Antibody Fv variants against a Rieske (2Fe-2S) protein

A histidine in a short loop, just after a proline and a valine, was the landmark of this site on a Rieske (2Fe-2S) protein from Alphaproteobacteria. The binder was an antibody Fv, varied one substitution at a time. Each step was compared with the parent sequence, meaning the best design up to that point. Nothing was tested in an assay, and all structures and effects on binding were computed predictions.

Target sequence: MSAAPAPGTVLGRLDALEDGKGKVMHGGPGGTFVVRSGDEAFAWRNLCPHAGMPLAMPDGRVLVHQGQNIVCPVHGASFDVRSGACTGGPAAGDELTAVPVDVVNGEIIVR

Starting Fv: VH: QITLKESGPTLVKPTQTLTLTCTFSGFSLDTSGVGLSWIRQPPGKALEWLALIWYLDIKLNNPSLKSRLTVTKDTSKNQVVLTMTNMDPVDTATYYCARIDSEEGDDYWGQGTLVTVSS VL: DIQMTQSPSSLSTSVGDRVTITCRASQGINNQVAWYQQKPGKAPKLLIYEASKLHSGVASRFSGSGSGTDFTFTISSLQPEDVATYFCQQRWFPPLTFGQGTKLEIK

Modelled complex:
């Protein structure tokens, strides 16, 4: 698992993401993914709290149901895009590990 | 009591499209943490994972077969349908559907249906 | 893709013997291994999940262990009804690959 990105790190551009979609944007398979919601971005460590596997597909895509729930492809655990809290499946009471970001001039930047 | 049963044609000609239906009872695909998978086994060979569908309608296909597979569900009928295009003799196998529990995996299996692809 | 390599591919042993089957993953998969039993002409049956946890109704002579890349499935005292092919499956990262199987027979 790669280290969390340092404050000030640019993860990428917001317009590289479709609204309601997500993908890994930093650190490869053990890194950080971002989900877009309108003009906002929410970044999370690519680590399912249920069993520690990656949430992203091998190609880096992150599966999002109706722009609201991030879904683990292997175990079906679901997490709220904005809060990272578990919304279904085996990870009840758990949450994703946040990488707080801001969108500044169209760039997604770690706080 | 959880049951699953595969139904569809047992003989398919090369290039045809295979459509298999998994009819299940004793659980719902709307239940949190529940899914359904398709797995096949050529005679005398290893199991091969084909696809899955989760309670939130999230679907995965085996990338080696990605463009050939479509999985859909009808929760009002307790059915999941697998469609596989451009069948070839190498696709001859017993096809299984199985319930997925998010912790346990493929915990209940149908009896399987042998599909033979032959001219 | 994560490859699961089972060993041995076949095994013949006596009733009452301890049976050990191994799986090696081509990369770390934590504890995300399942073990299945498949009797001739039947669908697979889940025995072990998360490397070491018994599925409901599975006899206590079956057990599993391991983490990371090396996993072991054990039958503590082989019974006649255990004649089957045994498969491991990784459930860490898609595609959810199976080992090639171990055919278990009684001498």
């Amino acid at each position: 698992m790669s280290a969390a990105p340092a404050p000030g790190t640019v993860l990428g551009r917001l317009d590289a993401l479709e609204d309601g979609k997500g993908k890994v944007m930093h650190g490869g398979p053990g890194g950080t993914f971002v989900v877009r919601s309108g003009d906002e971005a929410f970044a999370w460590r690519n680590l399912c709290p249920h069993a520690g596997m990656p949430l992203a597909m091998p190609d880096g895509r992150v599966l999002v149901h109706q722009g609201q729930n991030i879904v683990c492809p292997v175990h079906g655990a679901s997490f709220d895009v904005r809060s990272g809290a578990c919304t279904g499946g085996p990870a009840a009471g758990d949450e994703l590990t946040a990488v707080p970001v801001d969108v500044v001039n169209g760039e997604i930047i770690v706080r | 009591q959880i049951t699953l049963k595969e139904s569809g044609p047992t003989l398919v000609k090369p290039t045809q499209t295979l459509t298999l239906t998994c009819t299940f009872s004793g659980f719902s695909l709307d239940t949190s943490g529940v899914g359904l998978s398709w797995i096949r086994q050529p005679p005398g060979k290893a199991l091969e994972w084909l696809a899955l569908i989760w309670y939130l309608d999230i679907k995965l296909n085996n990338p080696s077969l990605k463009s050939r597979l479509t999985v859909t569900k009808d929760t009002s009928k307790n059915q999941v349908v697998l469609t596989m295009t451009n069948m070839d003799p190498v696709d001859t196998a017993t096809y299984y559907c199985a319930r997925i529990d998010s912790e346990e995996g493929d915990d209940y299996w149908g009896q399987g249906t042998l599909v033979t692809v032959s001219s | 893709d994560i490859q699961m390599t089972q060993s041995p591919s076949s095994l013949s042993t006596s009733v009452g013997d301890r049976v050990t089957i191994t799986c090696r993953a081509s990369q770390g998969i934590n504890n995300q291994v399942a073990w299945y039993q498949q009797k001739p002409g039947k669908a697979p049956k889940l025995l072990i999940y998360e490397a070491s946890k018994l599925h409901s109704g599975v006899a206590s002579r079956f057990s599993g262990s391991g983490s990371g890349t090396d996993f072991t499935f054990t039958i503590s005292s082989l019974q006649p009804e255990d004649v089957a092919t045994y498969f491991c499956q990784q459930r860490w990262f898609p595609p959810l690959t199976f080992g090639q199987g171990t055919k278990l027979e009684i001498k």

Residues were numbered sequentially along each chain, not by an antibody scheme, and those marked heavy or light belonged to the binder. In the starting model, CDR-H2 lay against the target's Pro73 to Gly76 and reached across to His65. CDR-L3 covered a largely nonpolar patch around target Met53, Pro54 and Met57, while light Gln32 hydrogen-bonded to the landmark histidine, His75.

The first step, heavy Ser102→Gly in CDR-H3, gave a design expected to be a stronger binder. The serine had rested against target Pro90, whereas glycine only grazed Pro90 and His75. Since less contact went with a better prediction, the position may have been short of room, or the loop may have benefited from the backbone angles open to glycine. The substitution was carried forward.

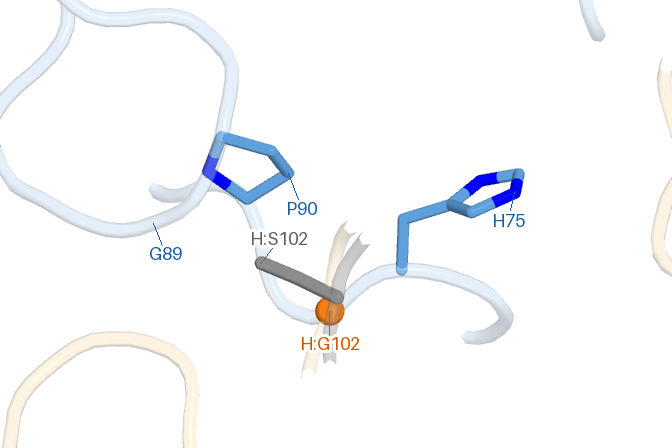
Heavy Ser102→Gly, with the old side chain in gray, the new residue in orange and target His75, Gly89 and Pro90 in blue. In every panel, a dashed line is a polar contact in that particular model; the text goes by what most predictions agree on, which may be fewer bonds.

Light Trp92→Ser in CDR-L3 left predicted binding about the same. The indole had spread over target Gly52, Met53 and Pro54, and serine reached only Met53. Light Gln32 also lost target Met53, and light Phe93 lost Pro58. In possible compensation, light Asn30 gained a hydrogen bond to the Gly52 backbone and contact with Met53, and heavy Leu56 met target Asn69. The parent sequence kept its tryptophan.

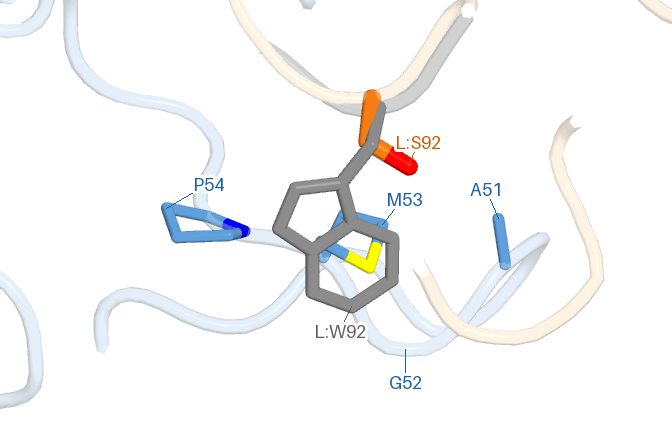
Light Trp92→Ser beside target Ala51, Gly52, Met53 and Pro54.

With light Trp92→Tyr, the Fv was expected to bind about as well as the parent sequence. The smaller ring still covered target Met53 and Pro54 but left Gly52, whose backbone gained a hydrogen bond from light Asn30. Elsewhere, heavy Lys66 came close to the like charge of target Arg61. The full breadth of the indole appeared dispensable, but tyrosine offered no advantage and was not kept.

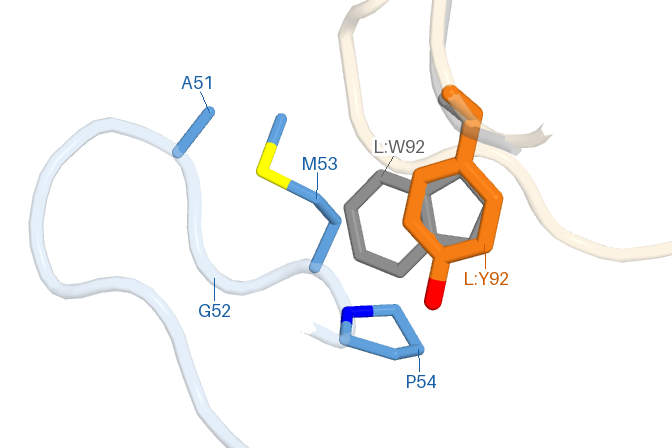
Light Trp92→Tyr with the target stretch from Ala51 to Pro54.

Light Leu96→Tyr, further along CDR-L3, was expected to make a weaker binder. Tyrosine preserved the leucine's contact with target Val74 and added a hydrogen bond to the Pro73 backbone. However, light Pro94 came away from Val74, and heavy Leu56 from target Val71. The larger ring may have disturbed the surrounding fit by more than a hydrogen bond could repay, and leucine stayed.

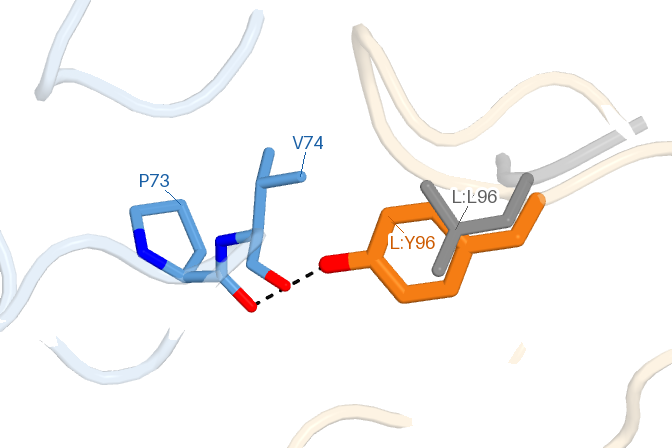
Light Leu96→Tyr next to target Pro73 and Val74.

A stronger binder was predicted for heavy Leu60→Val in CDR-H2. Both side chains sat against target Met57 and Pro73, and the only gain was between heavy Leu56 and target Asn69, so the contacts explained little. A shorter, branched hydrophobe may simply have fitted this nonpolar spot more comfortably. Valine joined heavy Gly102 in the parent sequence.

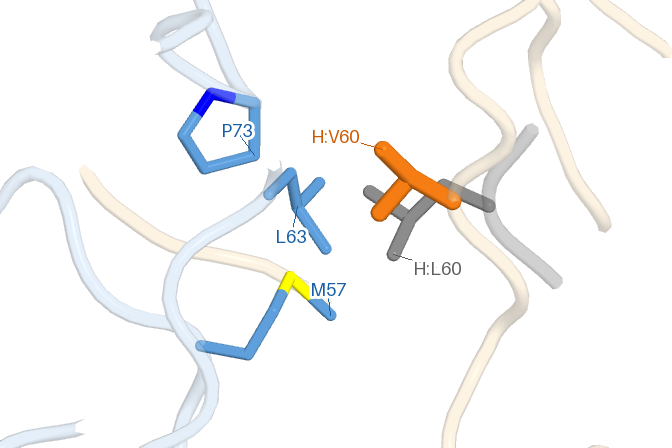
Heavy Leu60→Val with target Met57, Leu63 and Pro73.

The next step, light Arg91→Val in CDR-L3, made no appreciable difference to expected binding. Arginine had only brushed target Met53, Val74 and His75, and valine was just as loosely associated with Met53 and Val74. Neither the long side chain nor its charge seemed to contribute much. The arginine remained.

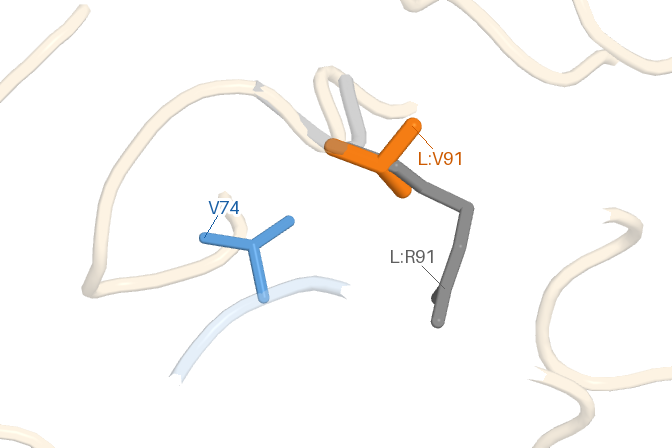
Light Arg91→Val near target Val74.

Heavy Trp54→Tyr in CDR-H2 produced what was expected to be a weaker binder. Tryptophan had lain along target Pro73, Val74, His75 and Gly76 while hydrogen-bonding to the Pro73 backbone. Tyrosine bonded to the Val74 backbone instead and no longer covered Pro73, and heavy Ile58 lost target His65. The indole probably suited this loop because it paired a broad face with a well-placed NH donor, a geometry that a phenol could not copy. Tryptophan was retained.

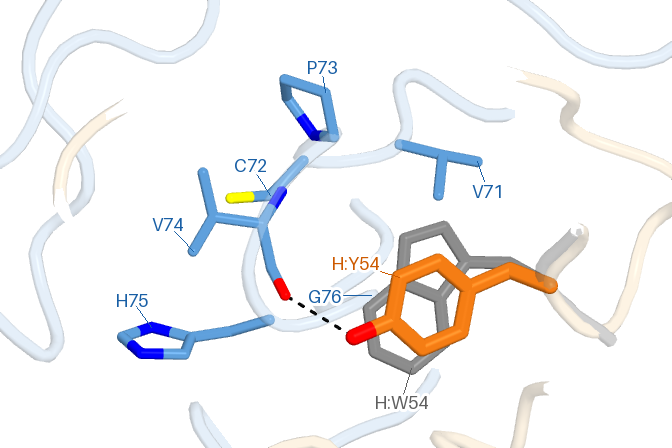
Heavy Trp54→Tyr along the target segment from Val71 to Gly76.

After heavy Ser32→Asp in CDR-H1, predicted binding was level with that of the parent sequence. The serine's hydrogen bond to the backbone of target Gly89 gave way to contact with Gly88, and heavy Leu56 slipped off target Asn69. The hydrogen bond was apparently either minor or offset by the new packing. Aspartate was not adopted.

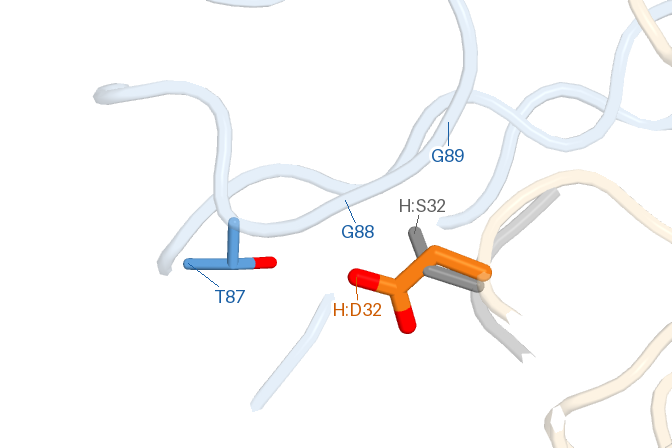
Heavy Ser32→Asp beside target Thr87, Gly88 and Gly89.

Back in CDR-H3, the heavy Gly102→Glu variant was expected to be a weaker binder. Where glycine had made only glancing contact, glutamate pressed against target Gly89 and Pro90, and light Gln32 lost target Ala51. The carboxylate gained no charged partner, which may have added a desolvation cost. Uncharged serine had also ranked below glycine, however, so crowding or backbone strain was the simpler inference. Glycine stayed.

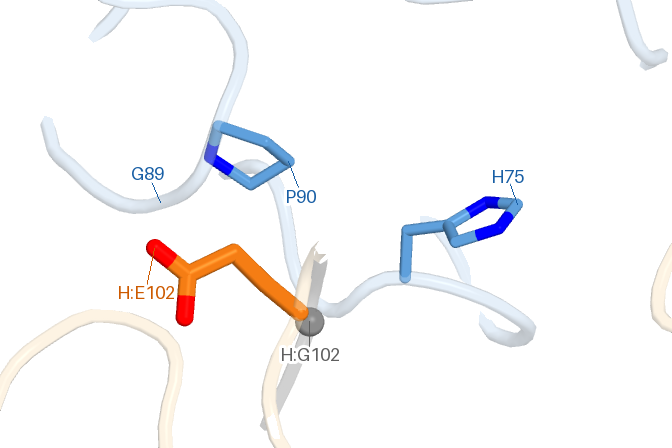
Heavy Gly102→Glu with target His75, Gly89 and Pro90.

Heavy Gly33→Ile in CDR-H1 also led to a predicted weaker binder. Glycine had scarcely reached target Gly89, while isoleucine lay against both Gly88 and Gly89. The neighbouring heavy Ser32 lost its hydrogen bond to Gly89, and heavy Leu56 parted from target Asn69 and Val71. A bulky group facing this glycine-rich loop plausibly pushed nearby parts of the heavy chain out of position. The substitution was dropped.

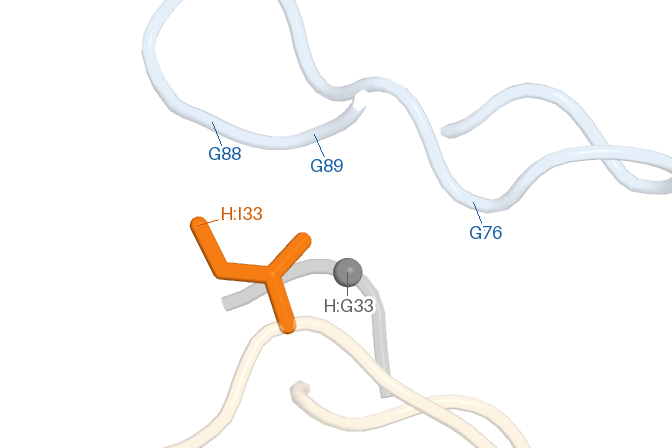
Heavy Gly33→Ile near target Gly76, Gly88 and Gly89.

With light Pro94→Ile in CDR-L3, the design was expected to be a stronger binder. Isoleucine held the proline's contacts with target Met57, Pro73 and Val74 and extended to Pro58. Heavy Tyr55 gained a hydrogen bond to the backbone of target Gly88, although heavy Leu56 lost Val71 and light Leu96 lost Val74. The larger aliphatic side chain probably filled the nonpolar space between the two target loops more completely. It became part of the parent sequence.

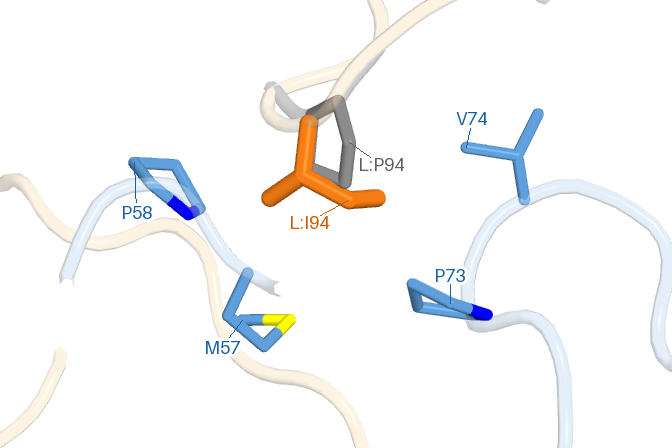
Light Pro94→Ile among target Met57, Pro58, Pro73 and Val74.

Light Trp92→Tyr was then tried on this new background, and was expected to be a comparable binder. As before, tyrosine stayed on target Met53 and Pro54 and gave up Gly52. This time no new hydrogen bond accompanied the change, which suggested that covering Gly52 was worth little. The parent sequence was unchanged.

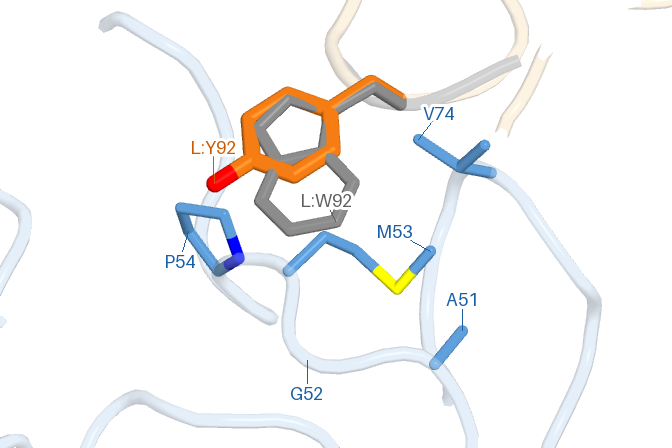
Light Trp92→Tyr with target Ala51 to Pro54 and Val74.

For heavy Gly102→Tyr, the prediction was a weaker binder. Glycine had sat at the fringe of target His50, His75 and Pro90. The ring settled on Pro90, but the backbone of light Arg91 lost a hydrogen bond to His75. Aromatic rings often pair well with proline, yet small polar, acidic and aromatic residues had now all ranked below glycine, pointing to a position with little tolerance for a side chain. Glycine was kept.

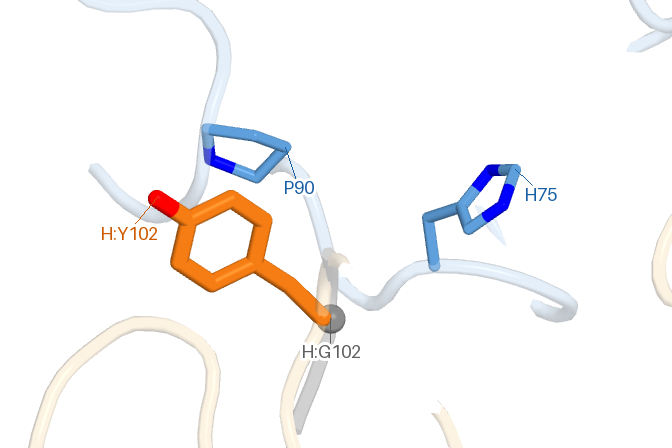
Heavy Gly102→Tyr beside target His75 and Pro90.

At the adjacent CDR-H3 position, heavy Glu103→Asp left expected binding essentially unchanged. Glutamate had only skimmed target Pro90, whereas the shorter aspartate formed a hydrogen bond with target His50. Such a bond replaces bonds to water, which may explain why it brought no clear benefit. It was not carried forward.

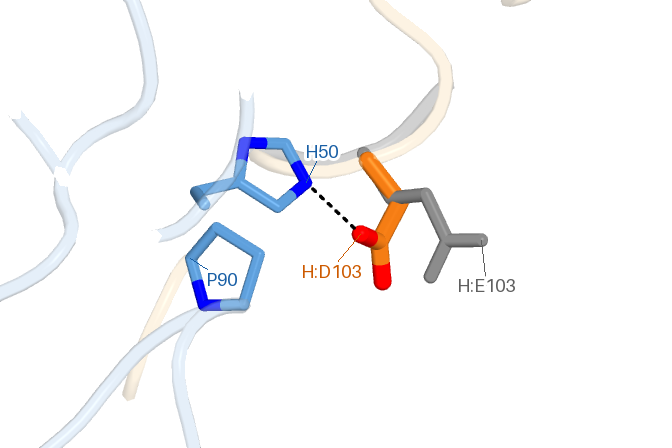
Heavy Glu103→Asp with target His50 and Pro90.

Heavy Val60→Ala was expected to give neither a stronger nor a weaker binder. Alanine still touched target Met57 but fell short of Pro73, and heavy Tyr55 no longer packed against target Gly88. With alanine level with valine, and valine earlier ahead of leucine, compactness seemed to matter more here than reaching Pro73. Valine remained in place.

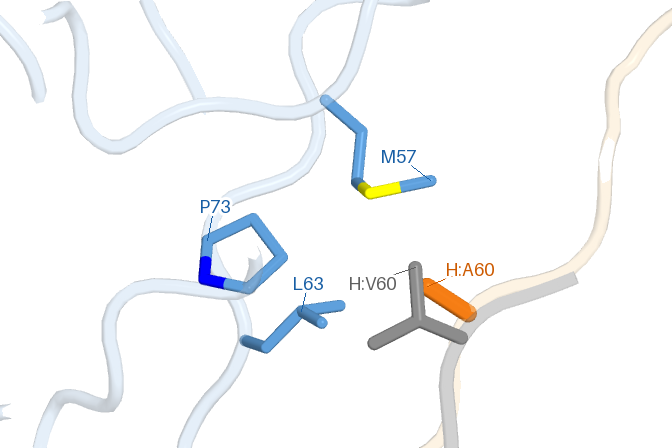
Heavy Val60→Ala near target Met57, Leu63 and Pro73.

Predicted binding after heavy Ile58→Val, also in CDR-H2, was much the same. Valine, shorter by one carbon, kept the hydrophobic contacts with target Leu63 and Val71 and lost the one with His65. Either branched side chain appeared adequate for this patch, and the parent sequence retained isoleucine.

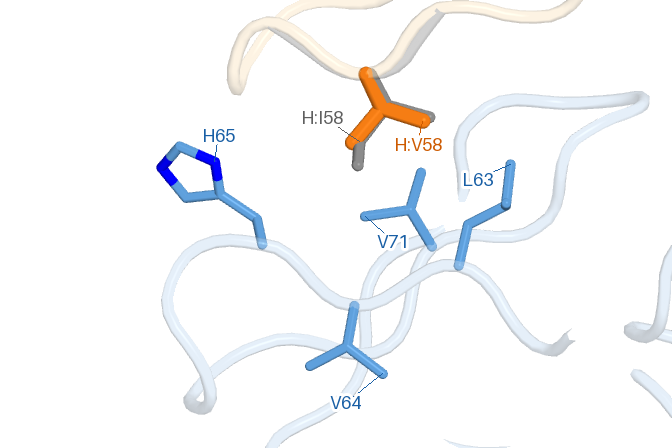
Heavy Ile58→Val beside target Leu63, Val64, His65 and Val71.

Heavy Leu56→Gln in the same CDR gave a binder of similar expected strength. Its backbone hydrogen bond to target His65 survived, as did the packing there. Glutamine exchanged contact with target Asn69 for Val71 and bonded to the Gly76 backbone, while light Arg91 lost its backbone bond to His75. The gains and losses may have cancelled, and leucine was kept.

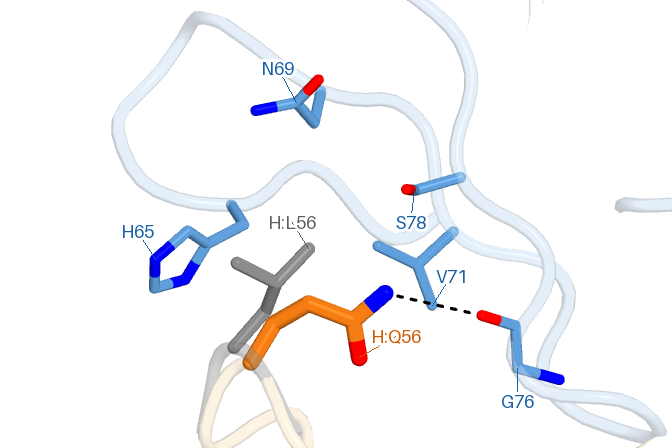
Heavy Leu56→Gln with target His65, Asn69, Val71, Gly76 and Ser78.

The best design of the series combined heavy Ser102→Gly, heavy Leu60→Val and light Pro94→Ile. It was expected to be a far stronger binder than the starting Fv, and its interface was modelled with confidence.

Final Fv: VH: QITLKESGPTLVKPTQTLTLTCTFSGFSLDTSGVGLSWIRQPPGKALEWLALIWYLDIKVNNPSLKSRLTVTKDTSKNQVVLTMTNMDPVDTATYYCARIDGEEGDDYWGQGTLVTVSS VL: DIQMTQSPSSLSTSVGDRVTITCRASQGINNQVAWYQQKPGKAPKLLIYEASKLHSGVASRFSGSGSGTDFTFTISSLQPEDVATYFCQQRWFIPLTFGQGTKLEIK

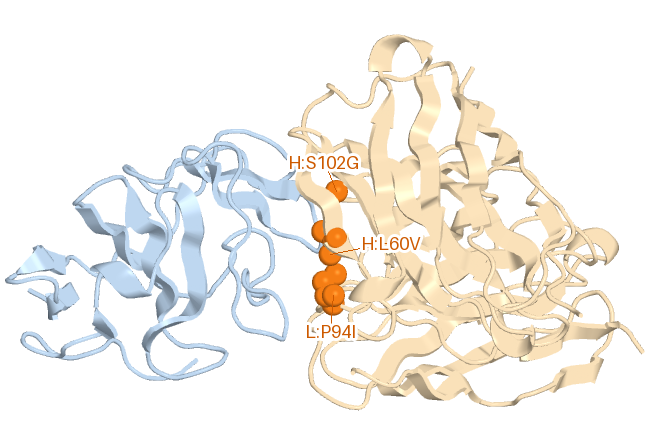
The whole final complex, with the target in pale blue, the binder in pale orange and the side chains that differ from the start as orange spheres.

Taken together, the predictions favored a binder that enclosed the target's Pro73 to Gly76 with both chains. On the heavy side, this meant tryptophan at position 54, supported by Tyr55 bonding to target Ser78 and nearby backbone. On the light side, Gln32 and the backbone of Arg91 bonded to target His75, Asn30 bonded to the Ala51 backbone, and Phe93 covered Pro54 and Pro58. Heavy Tyr55 and light Asn30, Gln32 and Phe93 were never varied, so their roles rested on modelled contacts alone.

At the nonpolar surface around target Met57 and Pro73, the predictions favored isoleucine at light 94 and a compact hydrophobe, valine or alanine, at heavy 60. Opposite the target's Gly88 to Pro90 loop, they favored glycine at heavy 33 and 102. Light 91 and 92 and heavy 32, 56, 58 and 103 tolerated the alternatives tried. The changes to avoid, by these predictions, were side chains at those two glycines and tyrosine at heavy 54 or light 96, even where the new residue offered a contact or hydrogen bond of its own.